# Reading a nanobody interface on ArsD, one mutation at a time

The target is ArsD, the arsenical resistance operon trans-acting repressor from Bacilli, a protein that helps bacteria control their arsenic-resistance genes. The binder is a nanobody, a single antibody domain that reaches its target mainly through three loops, CDR1, CDR2 and CDR3. The structures here are computed models, and every verdict on binding is a prediction drawn from how the modelled interface scores, not a laboratory measurement.

Target sequence: MMKKLELFEPAMCCSTGVCGPSVDEELLMVTSVFENFEGLDSIDASRHNLTSDPDAFVKNPTILKLLQENGNDILPITLLDGKIVKEGSYPTLEEFGKYGEVRFVVQSASSGSCCGGNNGSEGCC

Starting nanobody sequence: QVQLQESGGGLVQAGGSLRLSCAASGSTSGIYGMGWYRQAPGKQRELVAHSDNNGLMIYADSVKGRFTISRDNAKNTVYLQMNSLKPEDTAVYYCNARSRDEYGGEIHYWGQGTQVTVSS

Predicted complex (target, then binder):
């Protein structure tokens, strides 16, 4: 049985968490989660934001109603099999793991920024 | 084209340990994650563990706390340390590499599989 995860996000210029000189660590985590879900058979995960995919918001009656009633400040909204499981903020890594029926573990290489250690190598600083 | 070569499988008694290795060769620059799946007779292939290029690892709930995935990026090699093995872990273990084509579409590469048999 494949679960359907849909993440509806506010307007943004880039969803990866890297937008010009700034880095959004939460969006980097979300990007990694969705890349990992892409390889799983247990979950079908998609992201939609108001800038790149406004039609997805209009076509989903649950999302459209929430936006009409609450305005855009209720974004992001997360649906699992069409049911709201999170609104107003992104799910945590633990919550994403529950949705995908897996356990996420983060290597303590989060401080690898001083050597550009984004390629999975242990950082040198 | 990516080729994956597994090693380290075999027969082990319950409670024992094995370490699987998988080396990737060929056009490896597009690989963004490597991991292990397993398939027992009469069952569907299932994820065991996966490690991406961003330091995020996934484990199936059935192996949590017993198996550890690791990578040696200099050798394009992924390892699976399997401790406290149970007869239920008996399966063919497949190495997997995830890559992307030029349009961003996902491509999976698979090894030939290595048999792990855990006797009671």

Residue numbers simply count along each chain, so they don't follow an antibody numbering scheme.

## How the starting design sits

The nanobody covers a helical stretch of the target (Ser32 to Gly39), the neighbouring Leu40, and a strand running from Val102 to Val106.

CDR2 lies along that strand. Binder residues Gly55, Met57 and Tyr59 form backbone-to-backbone hydrogen bonds with the target's Gln107, Val105 and Arg103. Between them, the side chains of Leu56 and Ile58 pack on a mostly nonpolar patch that includes the target's Val102 and Phe104. Binder Asp52 and Asn54 add hydrogen bonds to target Asn36 and Ser32.

CDR3 faces the helix, where the target shows several acidic residues. Binder Arg100 forms a salt bridge with target Glu38, and Arg98 hydrogen-bonds to the backbone of target Asn36. Binder Glu106 also lies against Glu38, like charge beside like charge. From CDR1, binder Tyr32 packs on target Glu35.

Each round below makes one mutation in the template, meaning the best design so far. A mutation stays only if the prediction improves.

## H108Q

Does H108Q disrupt the binder's association with the target? No, association is predicted to be unaffected, and the template stays as it is.

His108 sits near the end of CDR3, where it only grazes the target's Gly39. Gln108 has no lasting contact with the target at all. Binder Glu106 also stops packing on target Glu38. Since the histidine was doing so little, its loss probably costs little.

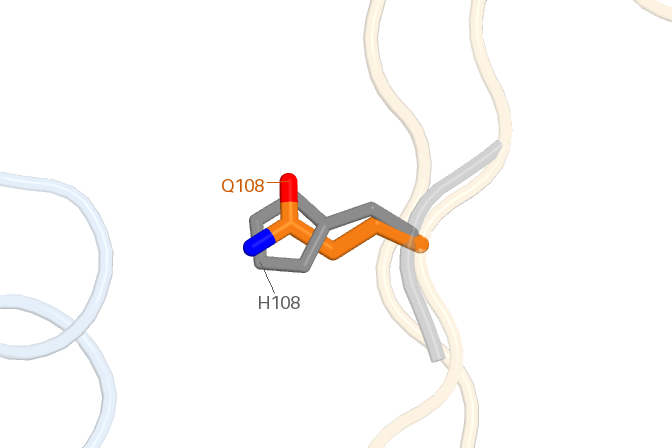
H108Q in close-up, with the old side chain in gray and the new one in orange, the old binder laid onto the new pose, and no target residue close enough to be drawn. Only one of the repeated predictions is pictured each time, with dashes for its possible hydrogen bonds; some don't hold up in repeat predictions, and the text doesn't count them.

## H108T

What's the likely effect of H108T? Likely no real change in predicted binding, so His108 remains.

Threonine is smaller than histidine and, like glutamine, finds no lasting partner on the target. The contact between binder Glu106 and target Glu38 disappears here too. Two different polar replacements now give the same forecast, which suggests that this position carries little of the interface.

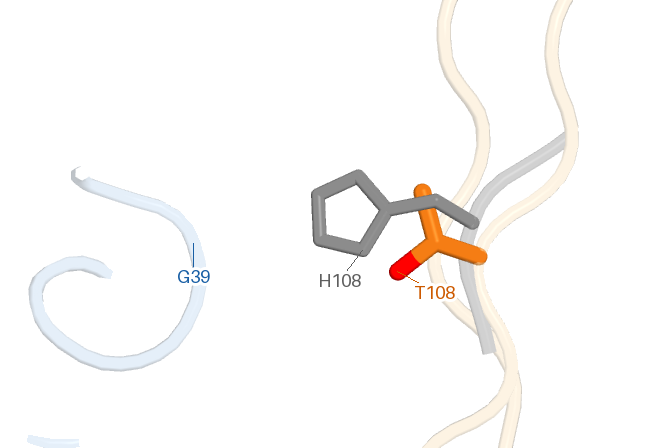
H108T in close-up, with the target's Gly39.

## M57L

Would the M57L variant bind the target less well than the template? No, it is predicted to bind better, and Leu57 joins the template.

Position 57 is in the middle of CDR2. Met57 makes a backbone-to-backbone hydrogen bond with the target's Val105, and its side chain packs on Val105 and Gln107. Leu57 keeps every one of these contacts, so the contacts don't explain the gain. What can be said is that one nonpolar side chain replaces another, and this spot accepts the swap well.

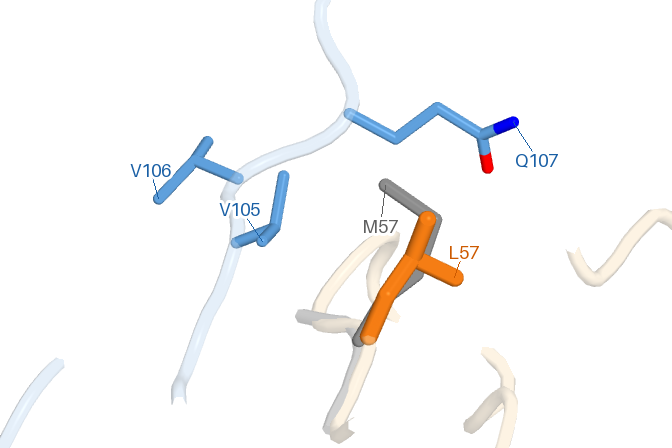
M57L in close-up, with the target's Val105, Val106 and Gln107.

## Y59D

Does Y59D favour binding or disfavour it? It disfavours it, by a large predicted margin, and Tyr59 stays.

Tyr59 sits at the far end of CDR2. Its backbone bonds to the backbone of target Arg103, while its ring packs on target Val105. Asp59 keeps the backbone bond and gains a salt bridge with Arg103, which sounds like a good trade. But the packing on Val105 is gone. The likely lesson is that a small charged group can't replace a broad aromatic ring against a nonpolar neighbour, even when it finds an opposite charge.

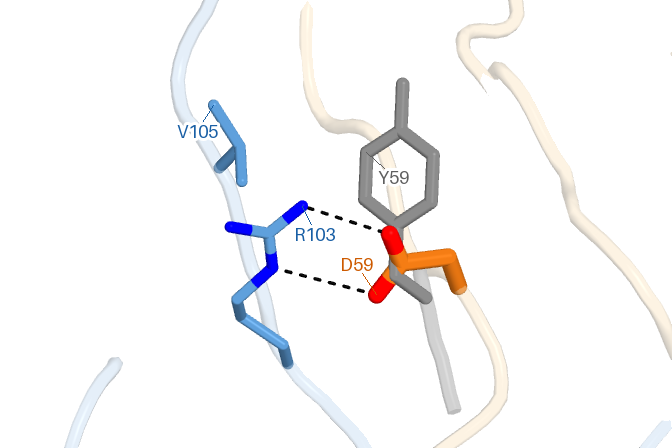
Y59D in close-up, with the target's Arg103 and Val105.

## Y32A

Would Y32A tighten or loosen the grip on the target? Neither, likely: predicted binding stays about the same, and Tyr32 is kept.

Tyr32, in CDR1, packs on the target's Glu35. Alanine is too short to keep any steady contact, and the salt bridge between binder Arg100 and target Glu35 is lost as well. Neither loss moves the prediction, so these contacts with Glu35 probably add little in this setting.

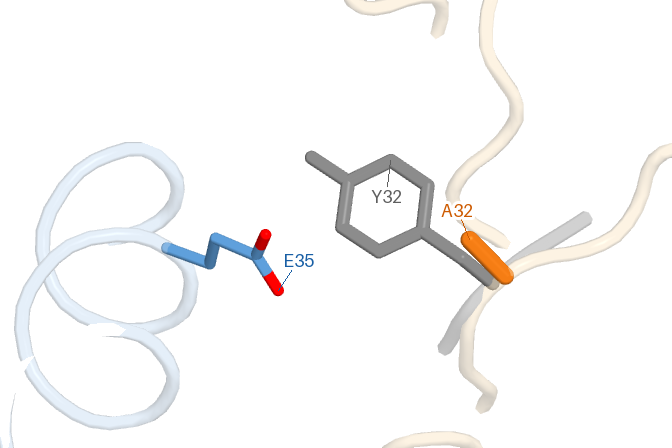
Y32A in close-up, with the target's Glu35.

## Y59Q

Say whether Y59Q hurts or helps the binder's binding to the target. It hurts, and the predicted loss is again large, so the template is unchanged.

Gln59 is uncharged, which makes it a useful comparison with Asp59. It keeps the backbone bond to target Arg103 but loses the packing on target Val105, just as aspartate does. The missing aromatic packing is what the two failures share, and it is the likeliest reason for both.

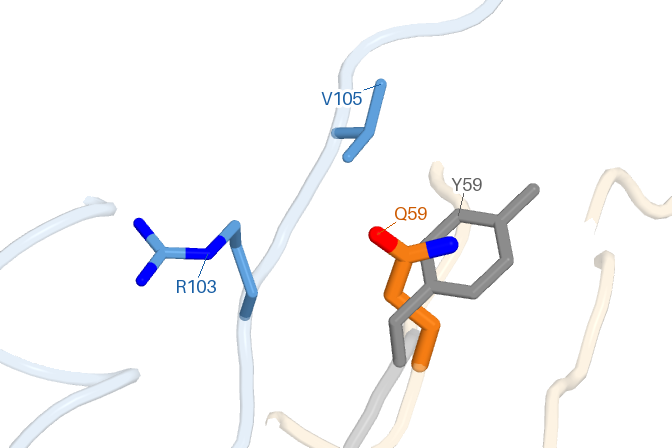
Y59Q in close-up, with the target's Arg103 and Val105.

## E106L

Does E106L disrupt the binder's association with the target? No, association is predicted to be promoted, and Leu106 enters the template beside Leu57.

Glu106, in CDR3, packs on target Glu38 although both side chains are negative. Leu106 still packs on Glu38 but brings no charge. Relief from this repulsion is a reasonable explanation for the gain.

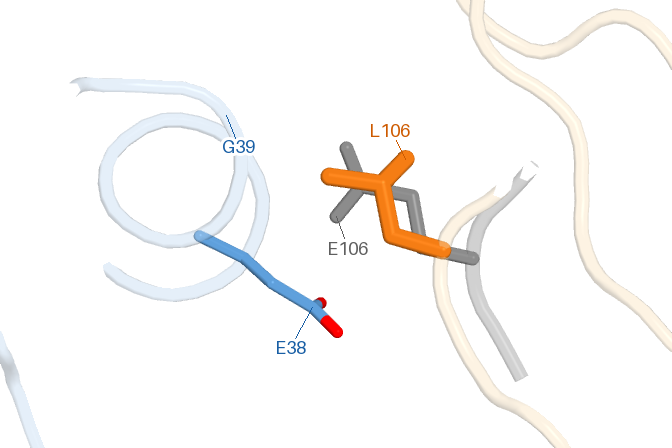
E106L in close-up, the old binder laid onto the new pose, with the target's Glu38 and Gly39.

## L106N

What's the likely effect of L106N? Likely a loss in predicted binding, so Leu106 stays.

Asn106 looks attractive on paper. It is neutral, it still packs on target Glu38, and it adds a hydrogen bond to that residue. Meanwhile, binder Tyr32 loses its packing on target Glu35, though Y32A suggests that this contact matters little. Perhaps the polar asparagine simply gives up nonpolar character that is useful here, and one hydrogen bond doesn't repay it.

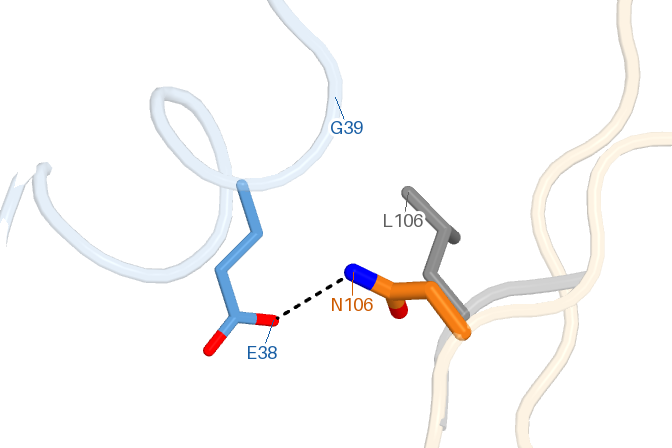
L106N in close-up, with the target's Glu38 and Gly39.

## Y32I

Would the Y32I variant bind the target less well than the template? No, about as well, according to the prediction, and Tyr32 remains.

Ile32 has no steady contact with the target, so the packing on Glu35 is lost. Elsewhere, binder Arg98 gives up its hydrogen bond to the backbone of target Asn36 and its packing on target Gly39, while binder Ile58 picks up packing on target Leu40. These shifts may roughly cancel. As with alanine, doing without the tyrosine carries no visible penalty.

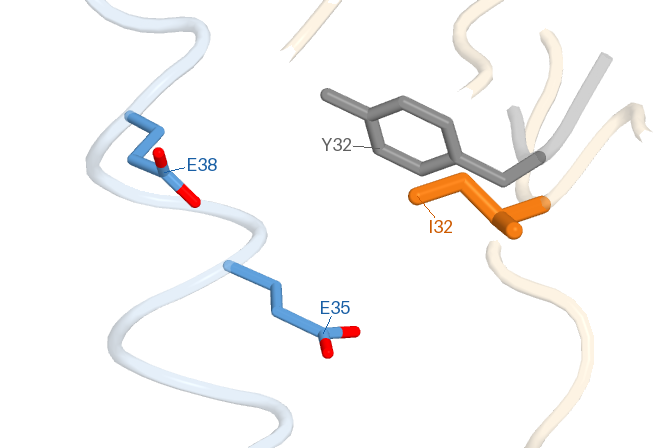
Y32I in close-up, with the target's Glu35 and Glu38.

## I58M

Does I58M favour binding or disfavour it? It favours it, with a large predicted gain, and Met58 joins Leu57 and Leu106 in the template.

Ile58, in CDR2, packs on the target's Asn36, Val102 and Phe104. Met58 keeps all three and also packs on target Leu40. Binder Arg98 gains a hydrogen bond to the backbone of target Glu35. Methionine is longer and more flexible than isoleucine, which probably helps it cover more of this nonpolar patch.

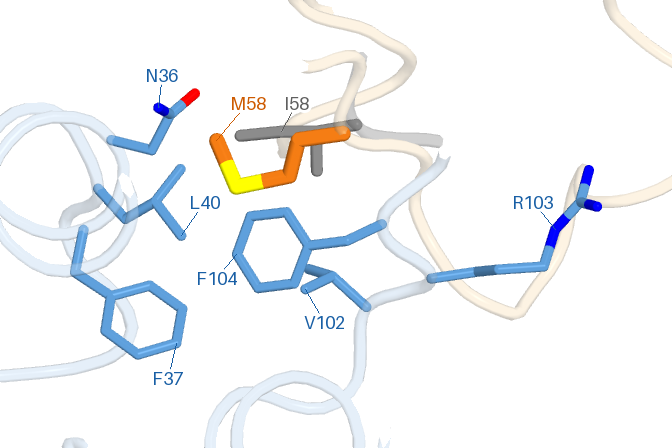
I58M in close-up, with the target's Asn36, Phe37, Leu40, Val102, Arg103 and Phe104.

## H108Q, on the updated template

Would H108Q tighten or loosen the grip on the target now that three neighbours have changed? Neither, likely: the prediction is about the same, and His108 stays.

In this template His108 packs properly on the target's Gly39, so there is more to lose than before. Gln108 only brushes against that glycine, while binder Lys64 gains packing on target Val105. The forecast still doesn't move, which supports the earlier reading that position 108 is a minor contributor.

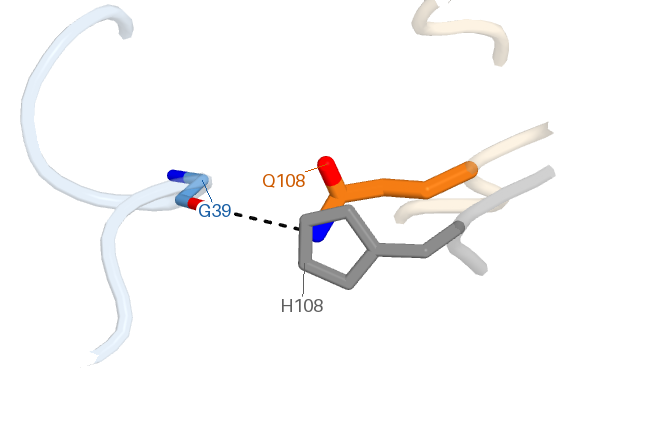
H108Q in close-up on the updated template, with the target's Gly39.

## G55H

Say whether G55H hurts or helps the binder's binding to the target. Neither, by this prediction, and Gly55 is retained.

Gly55, in CDR2, has no side chain and meets the target through a backbone-to-backbone hydrogen bond with Gln107. His55 preserves that bond and adds packing on Gln107. The extra contact seems to be worth little, perhaps because the backbone already does the main work here.

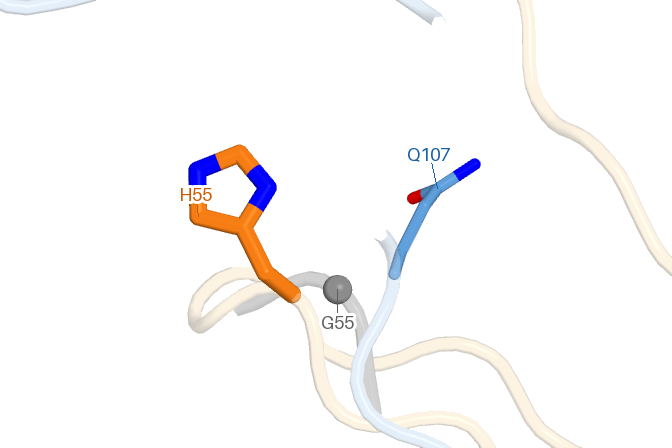
G55H in close-up, with the target's Gln107.

## L106D

Does L106D disrupt the binder's association with the target? Yes, association is predicted to be disrupted, so Leu106 holds its place.

Asp106 loses the packing on target Glu38 and puts a negative charge close to that negative residue. Repulsion and lost nonpolar contact probably both count against it. This fits the gain seen when glutamate left the same position.

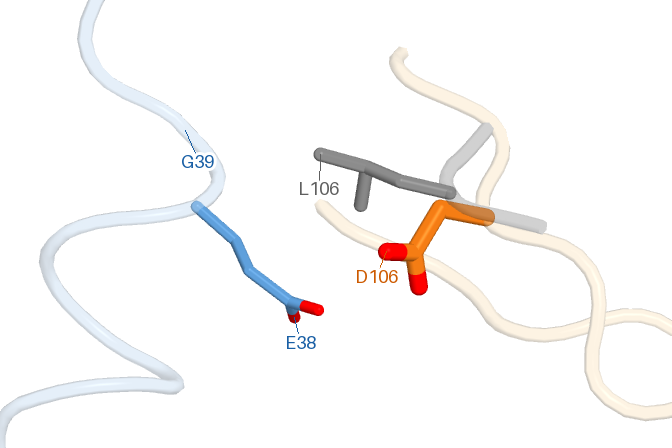
L106D in close-up, with the target's Glu38 and Gly39.

## G55D

What's the likely effect of G55D? Likely no real change in predicted binding, and the template keeps Gly55.

Asp55 retains the backbone bond to target Gln107, but its side chain adds no contact of its own. Binder Met58 gains packing on target Phe37, with no visible benefit. A negative charge appears to be tolerated at this position, unlike at 106, where target Glu38 is close by.

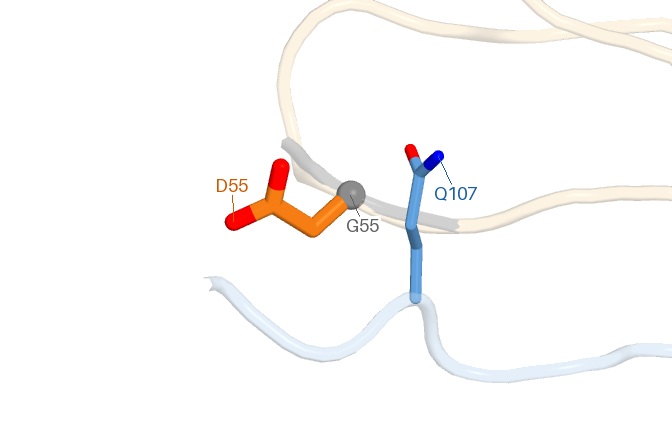
G55D in close-up, with the target's Gln107.

## M58Y

Would the M58Y variant bind the target less well than the template? Yes, less well, the prediction says, and Met58 stays.

The contacts alone would suggest otherwise. Tyr58 keeps the packing on target Asn36, Leu40, Val102 and Phe104, and adds hydrogen bonds to both the side chain and the backbone of Asn36. Binder Asp52 gains contacts with target Ser32 and Asn36. The one listed loss is the hydrogen bond from binder Arg98 to the backbone of target Glu35. Possibly the bulkier, more rigid ring fits less comfortably than methionine, but the contacts don't settle it.

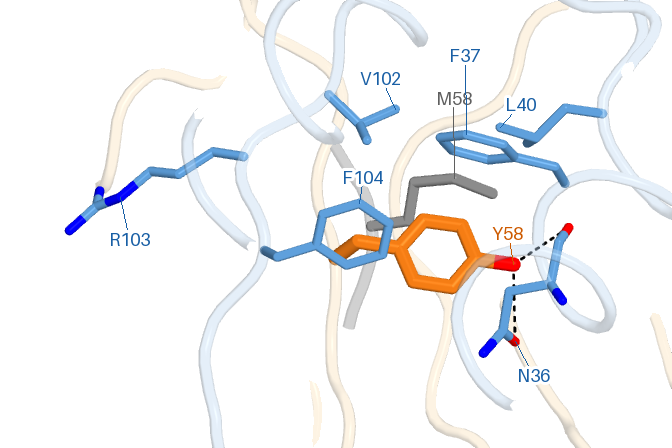
M58Y in close-up, with the target's Asn36, Phe37, Leu40, Val102, Arg103 and Phe104.

## G55Q

Does G55Q favour binding or disfavour it? Neither, it seems, from the prediction, and Gly55 remains.

Gln55 keeps the backbone bond to target Gln107 and packs on target Gln107 and Ala109. As with histidine, added side-chain contact at this edge brings no predicted gain. Three quite different side chains have now matched glycine here, and the backbone bond survives in all of them.

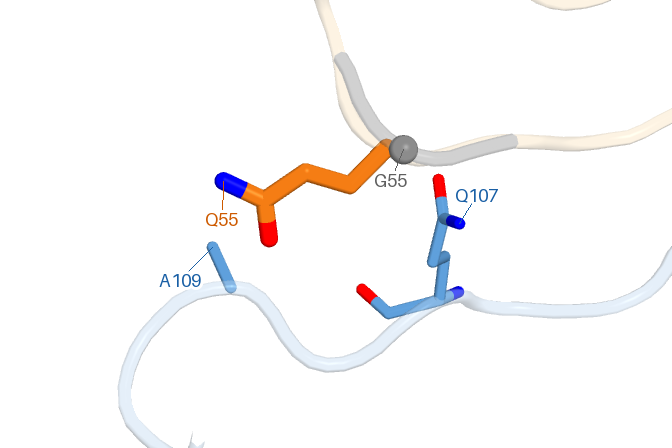
G55Q in close-up, with the target's Gln107 and Ala109.

## The design that comes out

The overall best is the starting nanobody with M57L/E106L/I58M, and it is predicted to bind far better than the start. In its model, CDR2 keeps its backbone bonds to the target's strand, Met58 covers the nonpolar patch, and Leu106 rests on target Glu38. Binder Arg100 now forms salt bridges with both Glu35 and Glu38 of the target.

Final nanobody sequence: QVQLQESGGGLVQAGGSLRLSCAASGSTSGIYGMGWYRQAPGKQRELVAHSDNNGLLMYADSVKGRFTISRDNAKNTVYLQMNSLKPEDTAVYYCNARSRDEYGGLIHYWGQGTQVTVSS

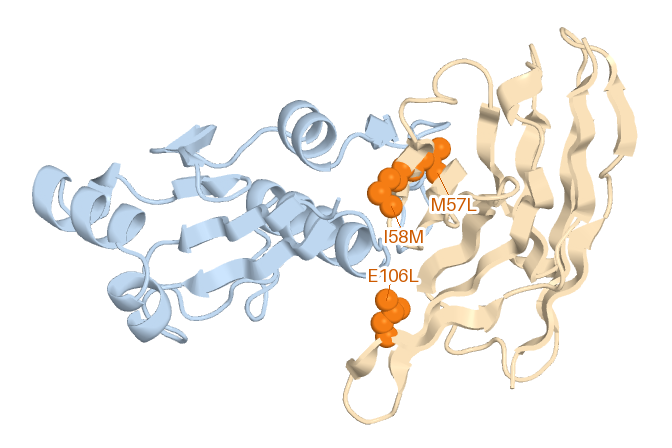
The whole final complex, with the target in pale blue, the binder in pale orange, and the side chains that differ from the start shown as orange spheres.

## What this target wants from a binder

The predictions favor a CDR2 that lies along the target's strand and fills the nonpolar surface beside it. Position 59 is the clearest case: keep the tyrosine, whose ring packs on target Val105. Neither a charged nor a neutral polar replacement makes up for it. At 58, a long, flexible nonpolar side chain is favored, with methionine ahead of both isoleucine and tyrosine. At 57, leucine is preferred to methionine, for reasons the contacts don't reveal.

In CDR3, position 106 calls for a nonpolar side chain beside target Glu38. Avoid negative charge there, and don't count on a hydrogen bond to rescue a polar residue, since asparagine forms one and still falls behind leucine. The binder's Arg98 and Arg100 look well suited to this acidic side of the target, but neither was mutated, so their importance is only suggested by their contacts.

Positions 32, 55 and 108 appear tolerant. Changes there barely shift the prediction, which makes them poor places to look for large gains but possible places to adjust other properties. The wider lesson is that counting contacts isn't enough: Y59D gains a salt bridge and M58Y gains hydrogen bonds, yet both are predicted to bind less well than the side chains they replace.